# Designing a nanobody against a YwqK family antitoxin

The surface this nanobody covers is a stretch of beta strands and their connecting loops, where acidic side chains sit among aromatic and aliphatic ones. It belongs to our target, a YwqK family toxin-antitoxin system antitoxin from a Marinimicrobia bacterium. Every structure and binding outcome here is a computed prediction, with no lab measurement behind it.

Target: MKTFLLVSIILLFSCSTSPNIEKSFYDNNQMRYSFEKENGKKHGLSKYWDEEGNIINTVEYFYGKIHGEWIRYYSNGRIKSITIYEFDKKNGFEKTFYENGNIKSKVLYKDDKKVSEMSRWNENGILMN

Starting nanobody: EVQLVESGGGLVQAGESLRLSCAASGSILNISSVGWYRQPPGKQREGVAAITRSGSAGYAESVKGRFAISKANAKNTVYLQMNSLRPEDTAVYYCKVTRGAYSYWGQGTQVTVSS

Co-folded model of the target and the binder:
Amino acid sequence: MKTFLLVSIILLFSCSTSPNIEKSFYDNNQMRYSFEKENGKKHGLSKYWDEEGNIINTVEYFYGKIHGEWIRYYSNGRIKSITIYEFDKKNGFEKTFYENGNIKSKVLYKDDKKVSEMSRWNENGILMN
Amino acid sequence: EVQLVESGGGLVQAGESLRLSCAASGSILNISSVGWYRQPPGKQREGVAAITRSGSAGYAESVKGRFAISKANAKNTVYLQMNSLRPEDTAVYYCKVTRGAYSYWGQGTQVTVSS
Repeated sequence: MKTFLLVSIILLFSCSTSPNIEKSFYDNNQMRYSFEKENGKKHGLSKYWDEEGNIINTVEYFYGKIHGEWIRYYSNGRIKSITIYEFDKKNGFEKTFYENGNIKSKVLYKDDKKVSEMSRWNENGILMN
Repeated sequence: EVQLVESGGGLVQAGESLRLSCAASGSILNISSVGWYRQPPGKQREGVAAITRSGSAGYAESVKGRFAISKANAKNTVYLQMNSLRPEDTAVYYCKVTRGAYSYWGQGTQVTVSS
């Protein structure tokens, strides 16, 4: 008991350097989501899993606004897409990938508007346009 | 394994400046976003500044206009320039590196601002 409590106190002290994390779980005890929060707002990394424990997406927040990368994943853990946000607006490249990891498309956004032509590749990495 | 080392903290007077550094092992910063957090005495840790993988910066309102975050990918280092420091900026400052679903924390560096 006391030795277990001392380990718990050490873990609690280590957790005092971590953000508050809001968690939710599926009925099978698999984590459904994990939101880092500050003052009741998402701030830092938000993660979502499916019922099989595969990561499905991650989103970076700055005080309730999407700021950073929104990454979507295939069920095998490989990246499906990366979209760059600045304060809830797409602002930067959006890249998509085939399940084999090869780039599928790339387009540049500014304030939620496409400002480049979309580059497209086939599954073997050959540019099609 | 990623290791992060913060440096540049110290004791300064109100109105002065400090520059914090966060050096990462390996070449992880060119594929990561980085945040600075601080934990004031007796309070919960709070976010201060963040810079995306592509270099877009965001700031907490309490530091906007006074602090600037930047990345030097070639040096595998992130900086926090802290100007016009106030006693309420006194805290342990931590860097956090995020790559996809993974996050890494530094050990922290103390900043103390006396009036």

Numbering runs sequentially along each chain, with no antibody scheme. At the start, the binder's CDR2 lies against target F62, H67, G68, E69 and E86, while CDR3 reaches E36, L45 and K47. CDR1 and the framework also make contact. Each round makes one change to the working design, the best so far.

## Round 1: T52R

Binder T52, in CDR2, rests against target H67 and G68. In this model, T52R appears to leave the binder worse at binding the target. The variant cannot be placed with confidence, so its contacts are unknown. A long, charged arginine may be hard to fit so near the target's backbone.

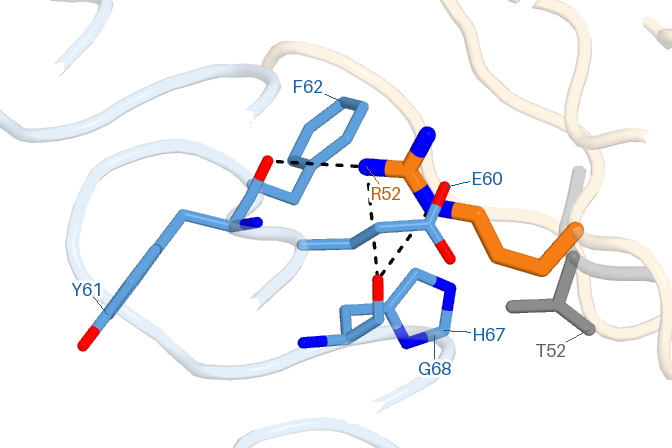
T52R near target F62, H67 and G68, with the old side chain gray, the new one orange and target residues blue. Here and below, any dashes link polar atoms that lie close in one sampled model; a bond that most other predictions lack is treated as absent in the text.

## Round 2: A101V

In CDR3, A101 hydrogen-bonds through its backbone to target K47. Judged against the working design, A101V confers diminished predicted binding. Valine keeps that bond and adds packing on target I55 and Y73. Elsewhere, binder Q39 meets target T17, and binder R53 comes near target K95. Repulsion between those positive charges could offset the extra packing.

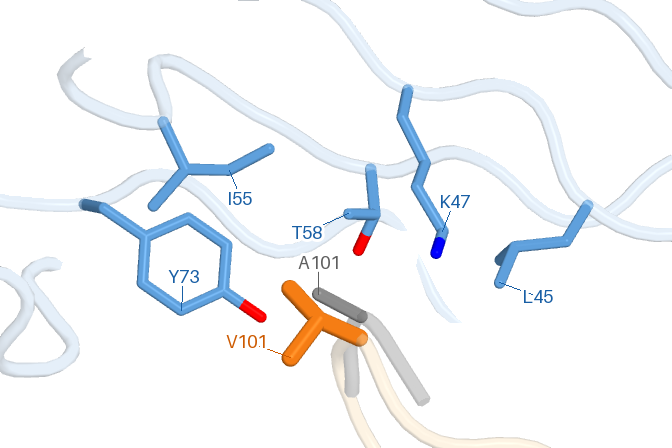
A101V beside target K47, I55 and Y73.

## Round 3: R53H

R53, in CDR2, forms a salt bridge with target E69. Adding R53H to the binder is predicted to make binding weaker. Histidine only grazes target E69 and I84. Shorter and mostly uncharged, it probably cannot replace arginine as the glutamate's partner.

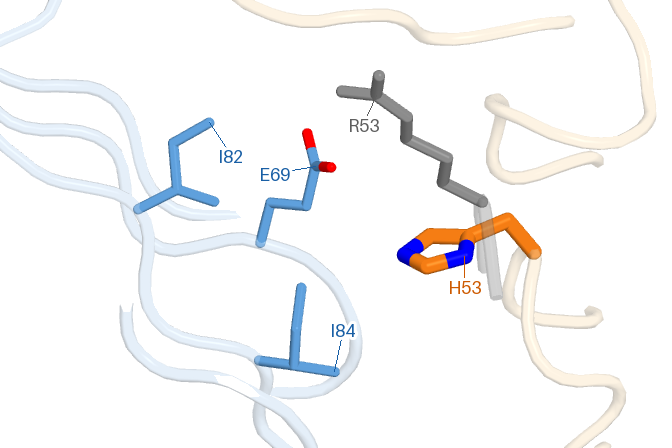
R53H with target E69, I82 and I84.

## Round 4: Y102N

Y102, in CDR3, only brushes target L45. The modelled interface after Y102N is plausibly about as stable as before. Asparagine makes no lasting contact with the target, suggesting that the ring contributed little. Tyrosine stays.

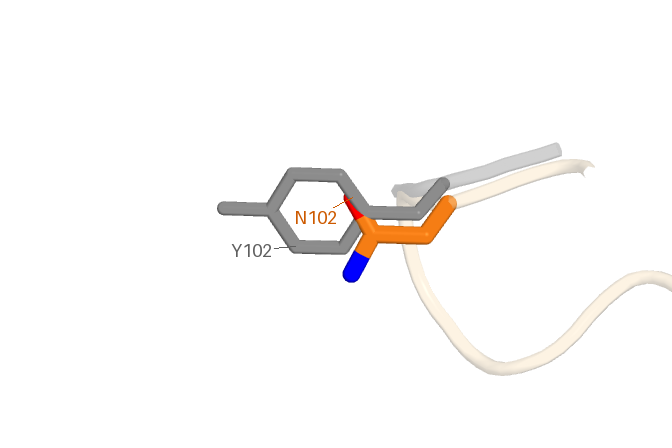
Y102N, with no target residue close enough to draw.

## Round 5: G58F

The binder's G58, in CDR2, lies at the edge of contact with target F62, H67 and F87. Binding is computed for G58F, and the change hurts it badly. No reliable pose emerges. Aromatic neighbors can welcome another ring, but this gap may be too narrow for one.

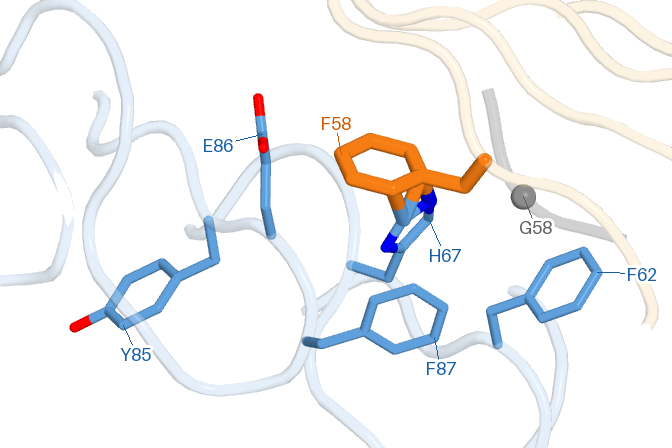
G58F among target F62, H67 and F87.

## Round 6: G100K

G100, in CDR3, lightly touches target L45, T58, I71 and Y73. In this model, G100K appears to leave the binder far worse at binding. Its position on the target becomes uncertain. Lysine may crowd this largely nonpolar patch, or the loop may need a backbone shape that glycine adopts most easily.

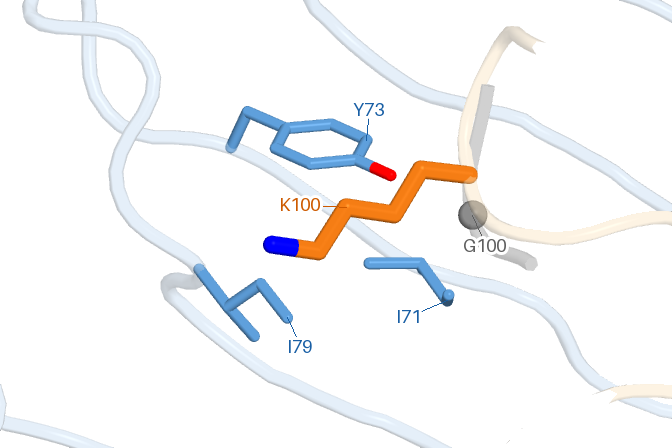
G100K laid onto the earlier design's pose, near target I71, Y73 and I79.

## Round 7: T52I

Binder T52 still sits against target H67 and G68. Compared with the working design, T52I confers improved predicted binding. Isoleucine packs on the same residues. It keeps threonine's branched shape without the hydroxyl, so it likely offers a better nonpolar fit while staying more compact than arginine. T52I joins the working design.

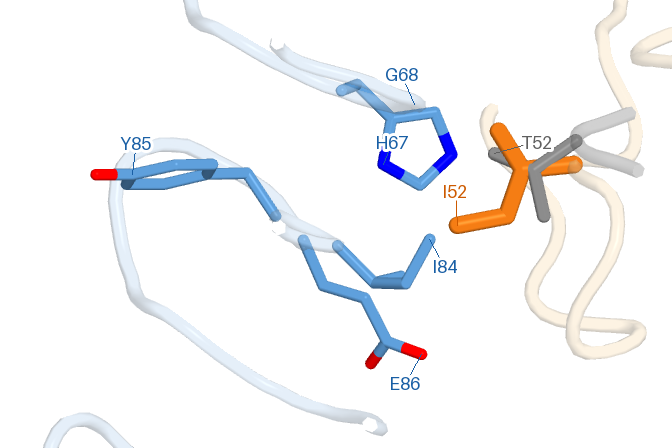
T52I beside target H67, G68 and I84.

## Round 8: G58N

Binder G58 makes only glancing contact with target F62, H67 and F87. Adding G58N should make little difference to predicted binding. Asparagine packs against these rings, so a modest side chain seems to fit, though the contact brings no clear benefit. Glycine stays.

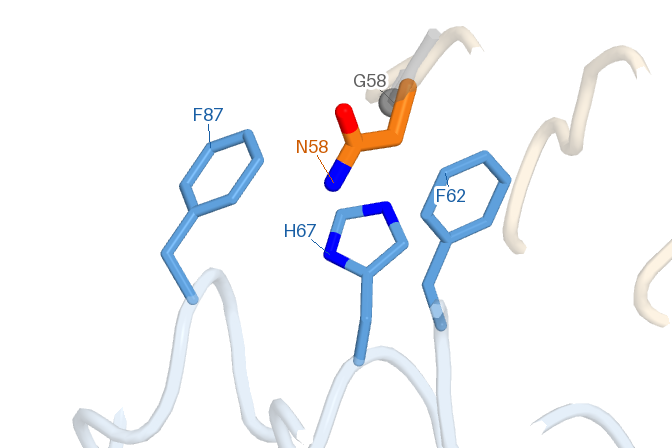
G58N with target F62, H67 and F87.

## Round 9: G100T

Binder G100 skims target L45, T58, I71 and Y73. The modelled interface after G100T is plausibly less stable. Threonine packs on target Y73, while binder S32 gains a hydrogen bond to target E60 and contact with E69. These gains do not explain the result. With lysine also disfavored, the loop may depend on glycine's small size or flexibility.

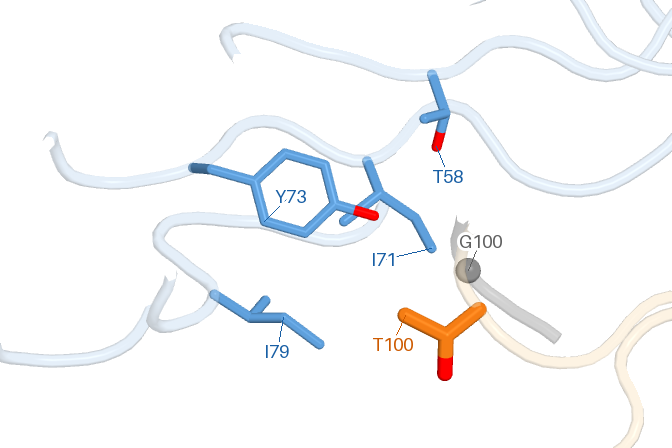
G100T near target T58, I71 and Y73.

## Round 10: S56L

S56, in CDR2, nestles against target E86 and hydrogen-bonds to it. When S56L is evaluated, predicted binding suffers heavily. Leucine packs on target H67, E86 and F87 but cannot make the hydrogen bond. Covering a carboxylate while removing its polar partner is likely costly.

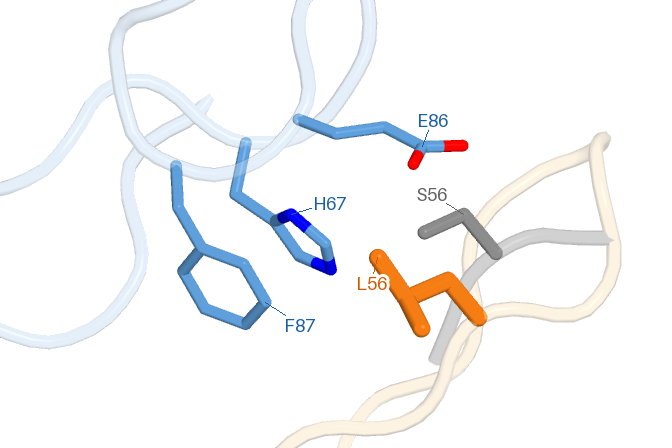
S56L against target H67, E86 and F87.

## Round 11: A101H

In the working design, the backbone of binder A101 hydrogen-bonds to target K47 and Y73. In this model, A101H appears to leave the binder worse at binding. The bonds survive, and histidine packs on target K47 and I55, so the contacts offer no clear cause. Since valine also fares worse, extra bulk here may strain the loop's fit.

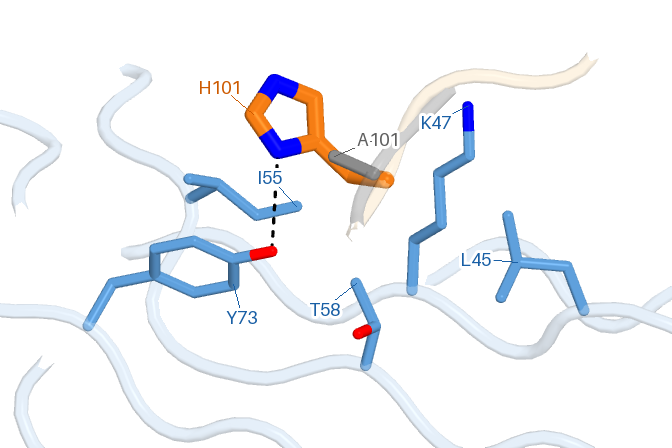
A101H near target K47, I55 and Y73.

## Round 12: T98I

T98, in CDR3, lies against target L45 and E60. Judged against the working design, T98I confers improved binding in the prediction. Isoleucine keeps those contacts and reaches target G44, while the binder's framework residue R45 gains a salt bridge to target E38. A fuller nonpolar fit against the leucine, together with that bridge, may account for the gain. T98I is carried forward.

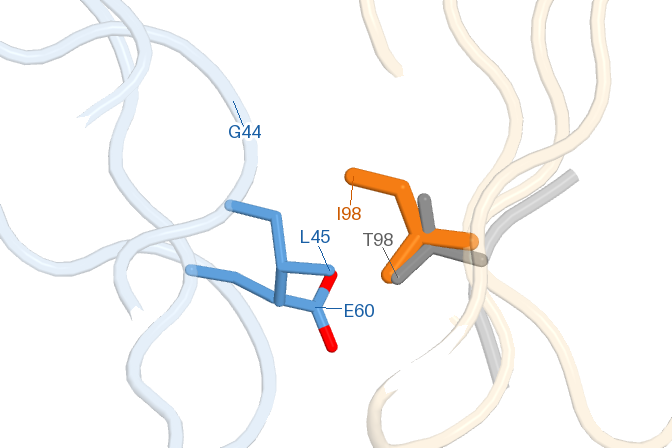
T98I with target G44, L45 and E60.

## Round 13: S56D

Binder S56 touches target E86 and offers it a hydrogen bond. Adding S56D is expected to make binding much weaker. Aspartate packs on target H67 and E86, placing negative charge beside negative charge. Like leucine, it lacks serine's hydrogen-bond donor, and repulsion probably compounds the loss.

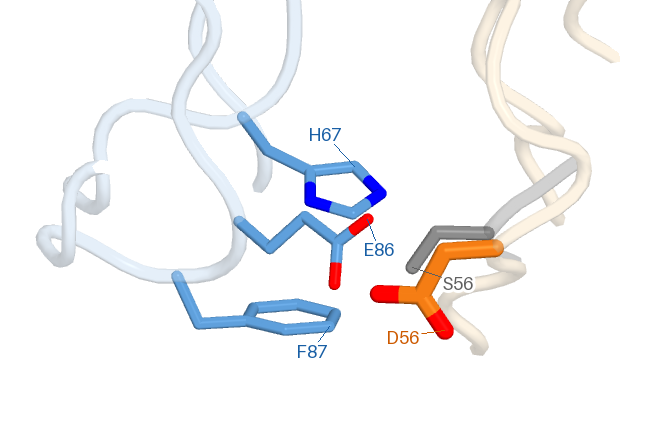
S56D beside target H67, E86 and F87.

## Round 14: S54T

S54, in CDR2, also hydrogen-bonds to target E86. The modelled interface after S54T is plausibly more stable. Threonine keeps the bond and packs on target I84. Its extra methyl group likely adds nonpolar contact without depriving the glutamate of a hydroxyl. S54T enters the working design.

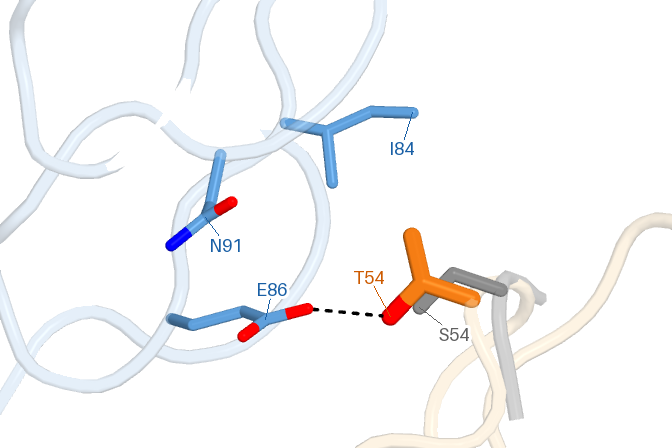
S54T with target I84, E86 and N91.

## Round 15: I98R

Binder I98 fits against target G44, L45 and E60. Binding is computed for I98R, which hurts it severely. Arginine still touches target L45, forms a salt bridge with E60, and hydrogen-bonds to T58 and the backbone of E69. Binder S32 also bonds to target E69. However, the contact with target G44 goes, as does the bridge from binder R45 to target E38. The new polar contacts may not repay those losses and the cost of burying a charge.

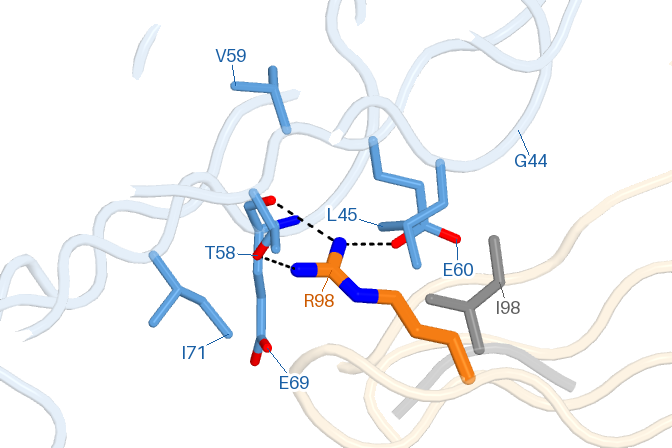
I98R among target L45, T58, E60 and E69.

## Round 16: G58A

Binder G58 sits just within reach of target F62, H67 and F87. In this model, G58A appears to leave the binder no better or worse at binding. Alanine packs on those rings, while binder Y37 loses contact with target E38. As with asparagine, there seems to be room but little to gain, and glycine is kept.

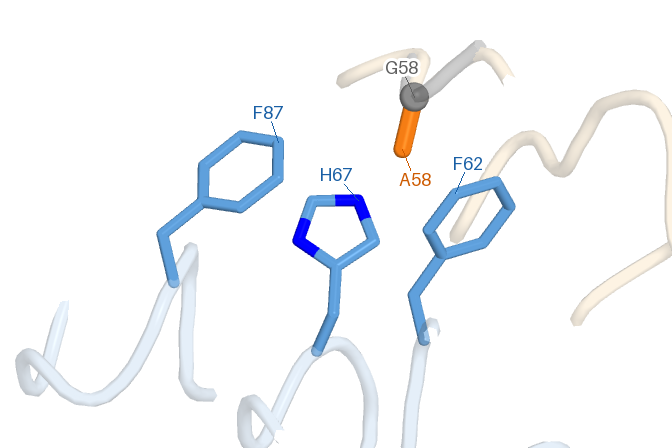
G58A near target F62, H67 and F87.

## Round 17: G58Y

Binder G58 again starts in faint contact with target F62, H67 and F87. Against the working design, G58Y confers greatly diminished predicted binding. Tyrosine packs on target F62 and F87, but the pose shifts. Binder S32 gains contacts with target E60 and E69, and binder Y37 hydrogen-bonds to target H43 while leaving E38. Binder A50 loses its packing on target F62, as does binder S56 on target E86. As with phenylalanine, the ring seems too large, here apparently levering CDR2 out of place.

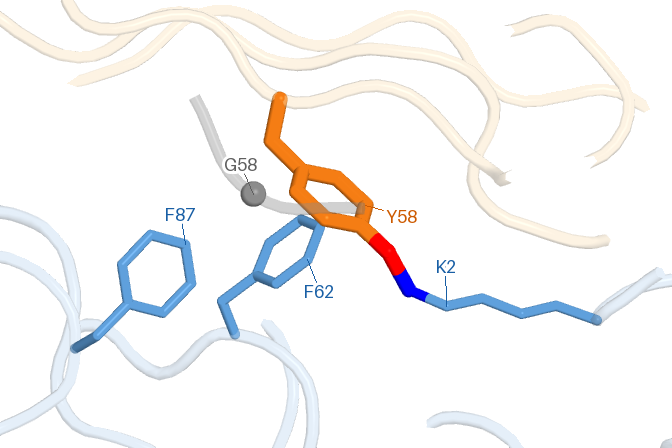
G58Y with target K2, F62 and F87.

## The final design

The best design overall carries T52I/S54T/T98I. It is predicted to bind far better than the starting nanobody, and its interface is modelled with confidence.

Final nanobody: EVQLVESGGGLVQAGESLRLSCAASGSILNISSVGWYRQPPGKQREGVAAIIRTGSAGYAESVKGRFAISKANAKNTVYLQMNSLRPEDTAVYYCKVIRGAYSYWGQGTQVTVSS

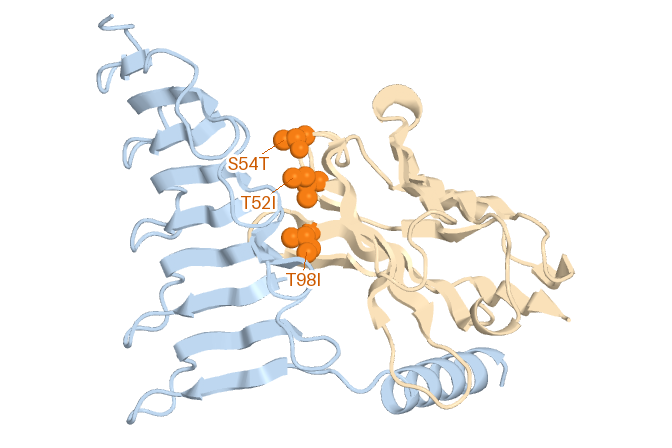
The final complex, with the target pale blue, the binder pale orange and side chains that differ from the start as orange spheres.

## What this target wants

The predictions favor compact, branched nonpolar side chains at binder positions 52 and 98: isoleucine against target H67 and G68, and against G44, L45 and E60. Arginine is disfavored at both.

Around target E86, they favor small hydroxyl-bearing residues. Binder T54 bonds to the glutamate and packs on I84. Binder S56, in the final model, packs on E86 and bonds to H67; leucine and aspartate are poor replacements.

Other acidic target residues pair with the binder too: E69 with R53, where histidine falls short, E36 with K96, E38 with R45, and E60 with S33. The binder's framework adds Y37 against target E38 and H43, and G47's backbone bond to target Y63, while CDR2's A50 rests on target F62. Of these binder positions, only 53 is tested.

Finally, the predictions favor keeping binder G100 and A101 small and avoiding aromatic rings at position 58, where glycine, alanine and asparagine fare alike. Position 102 tolerates losing its ring. On this surface, extra contacts alone are a poor guide, and the favored changes are modest enlargements that preserve the interactions already in place.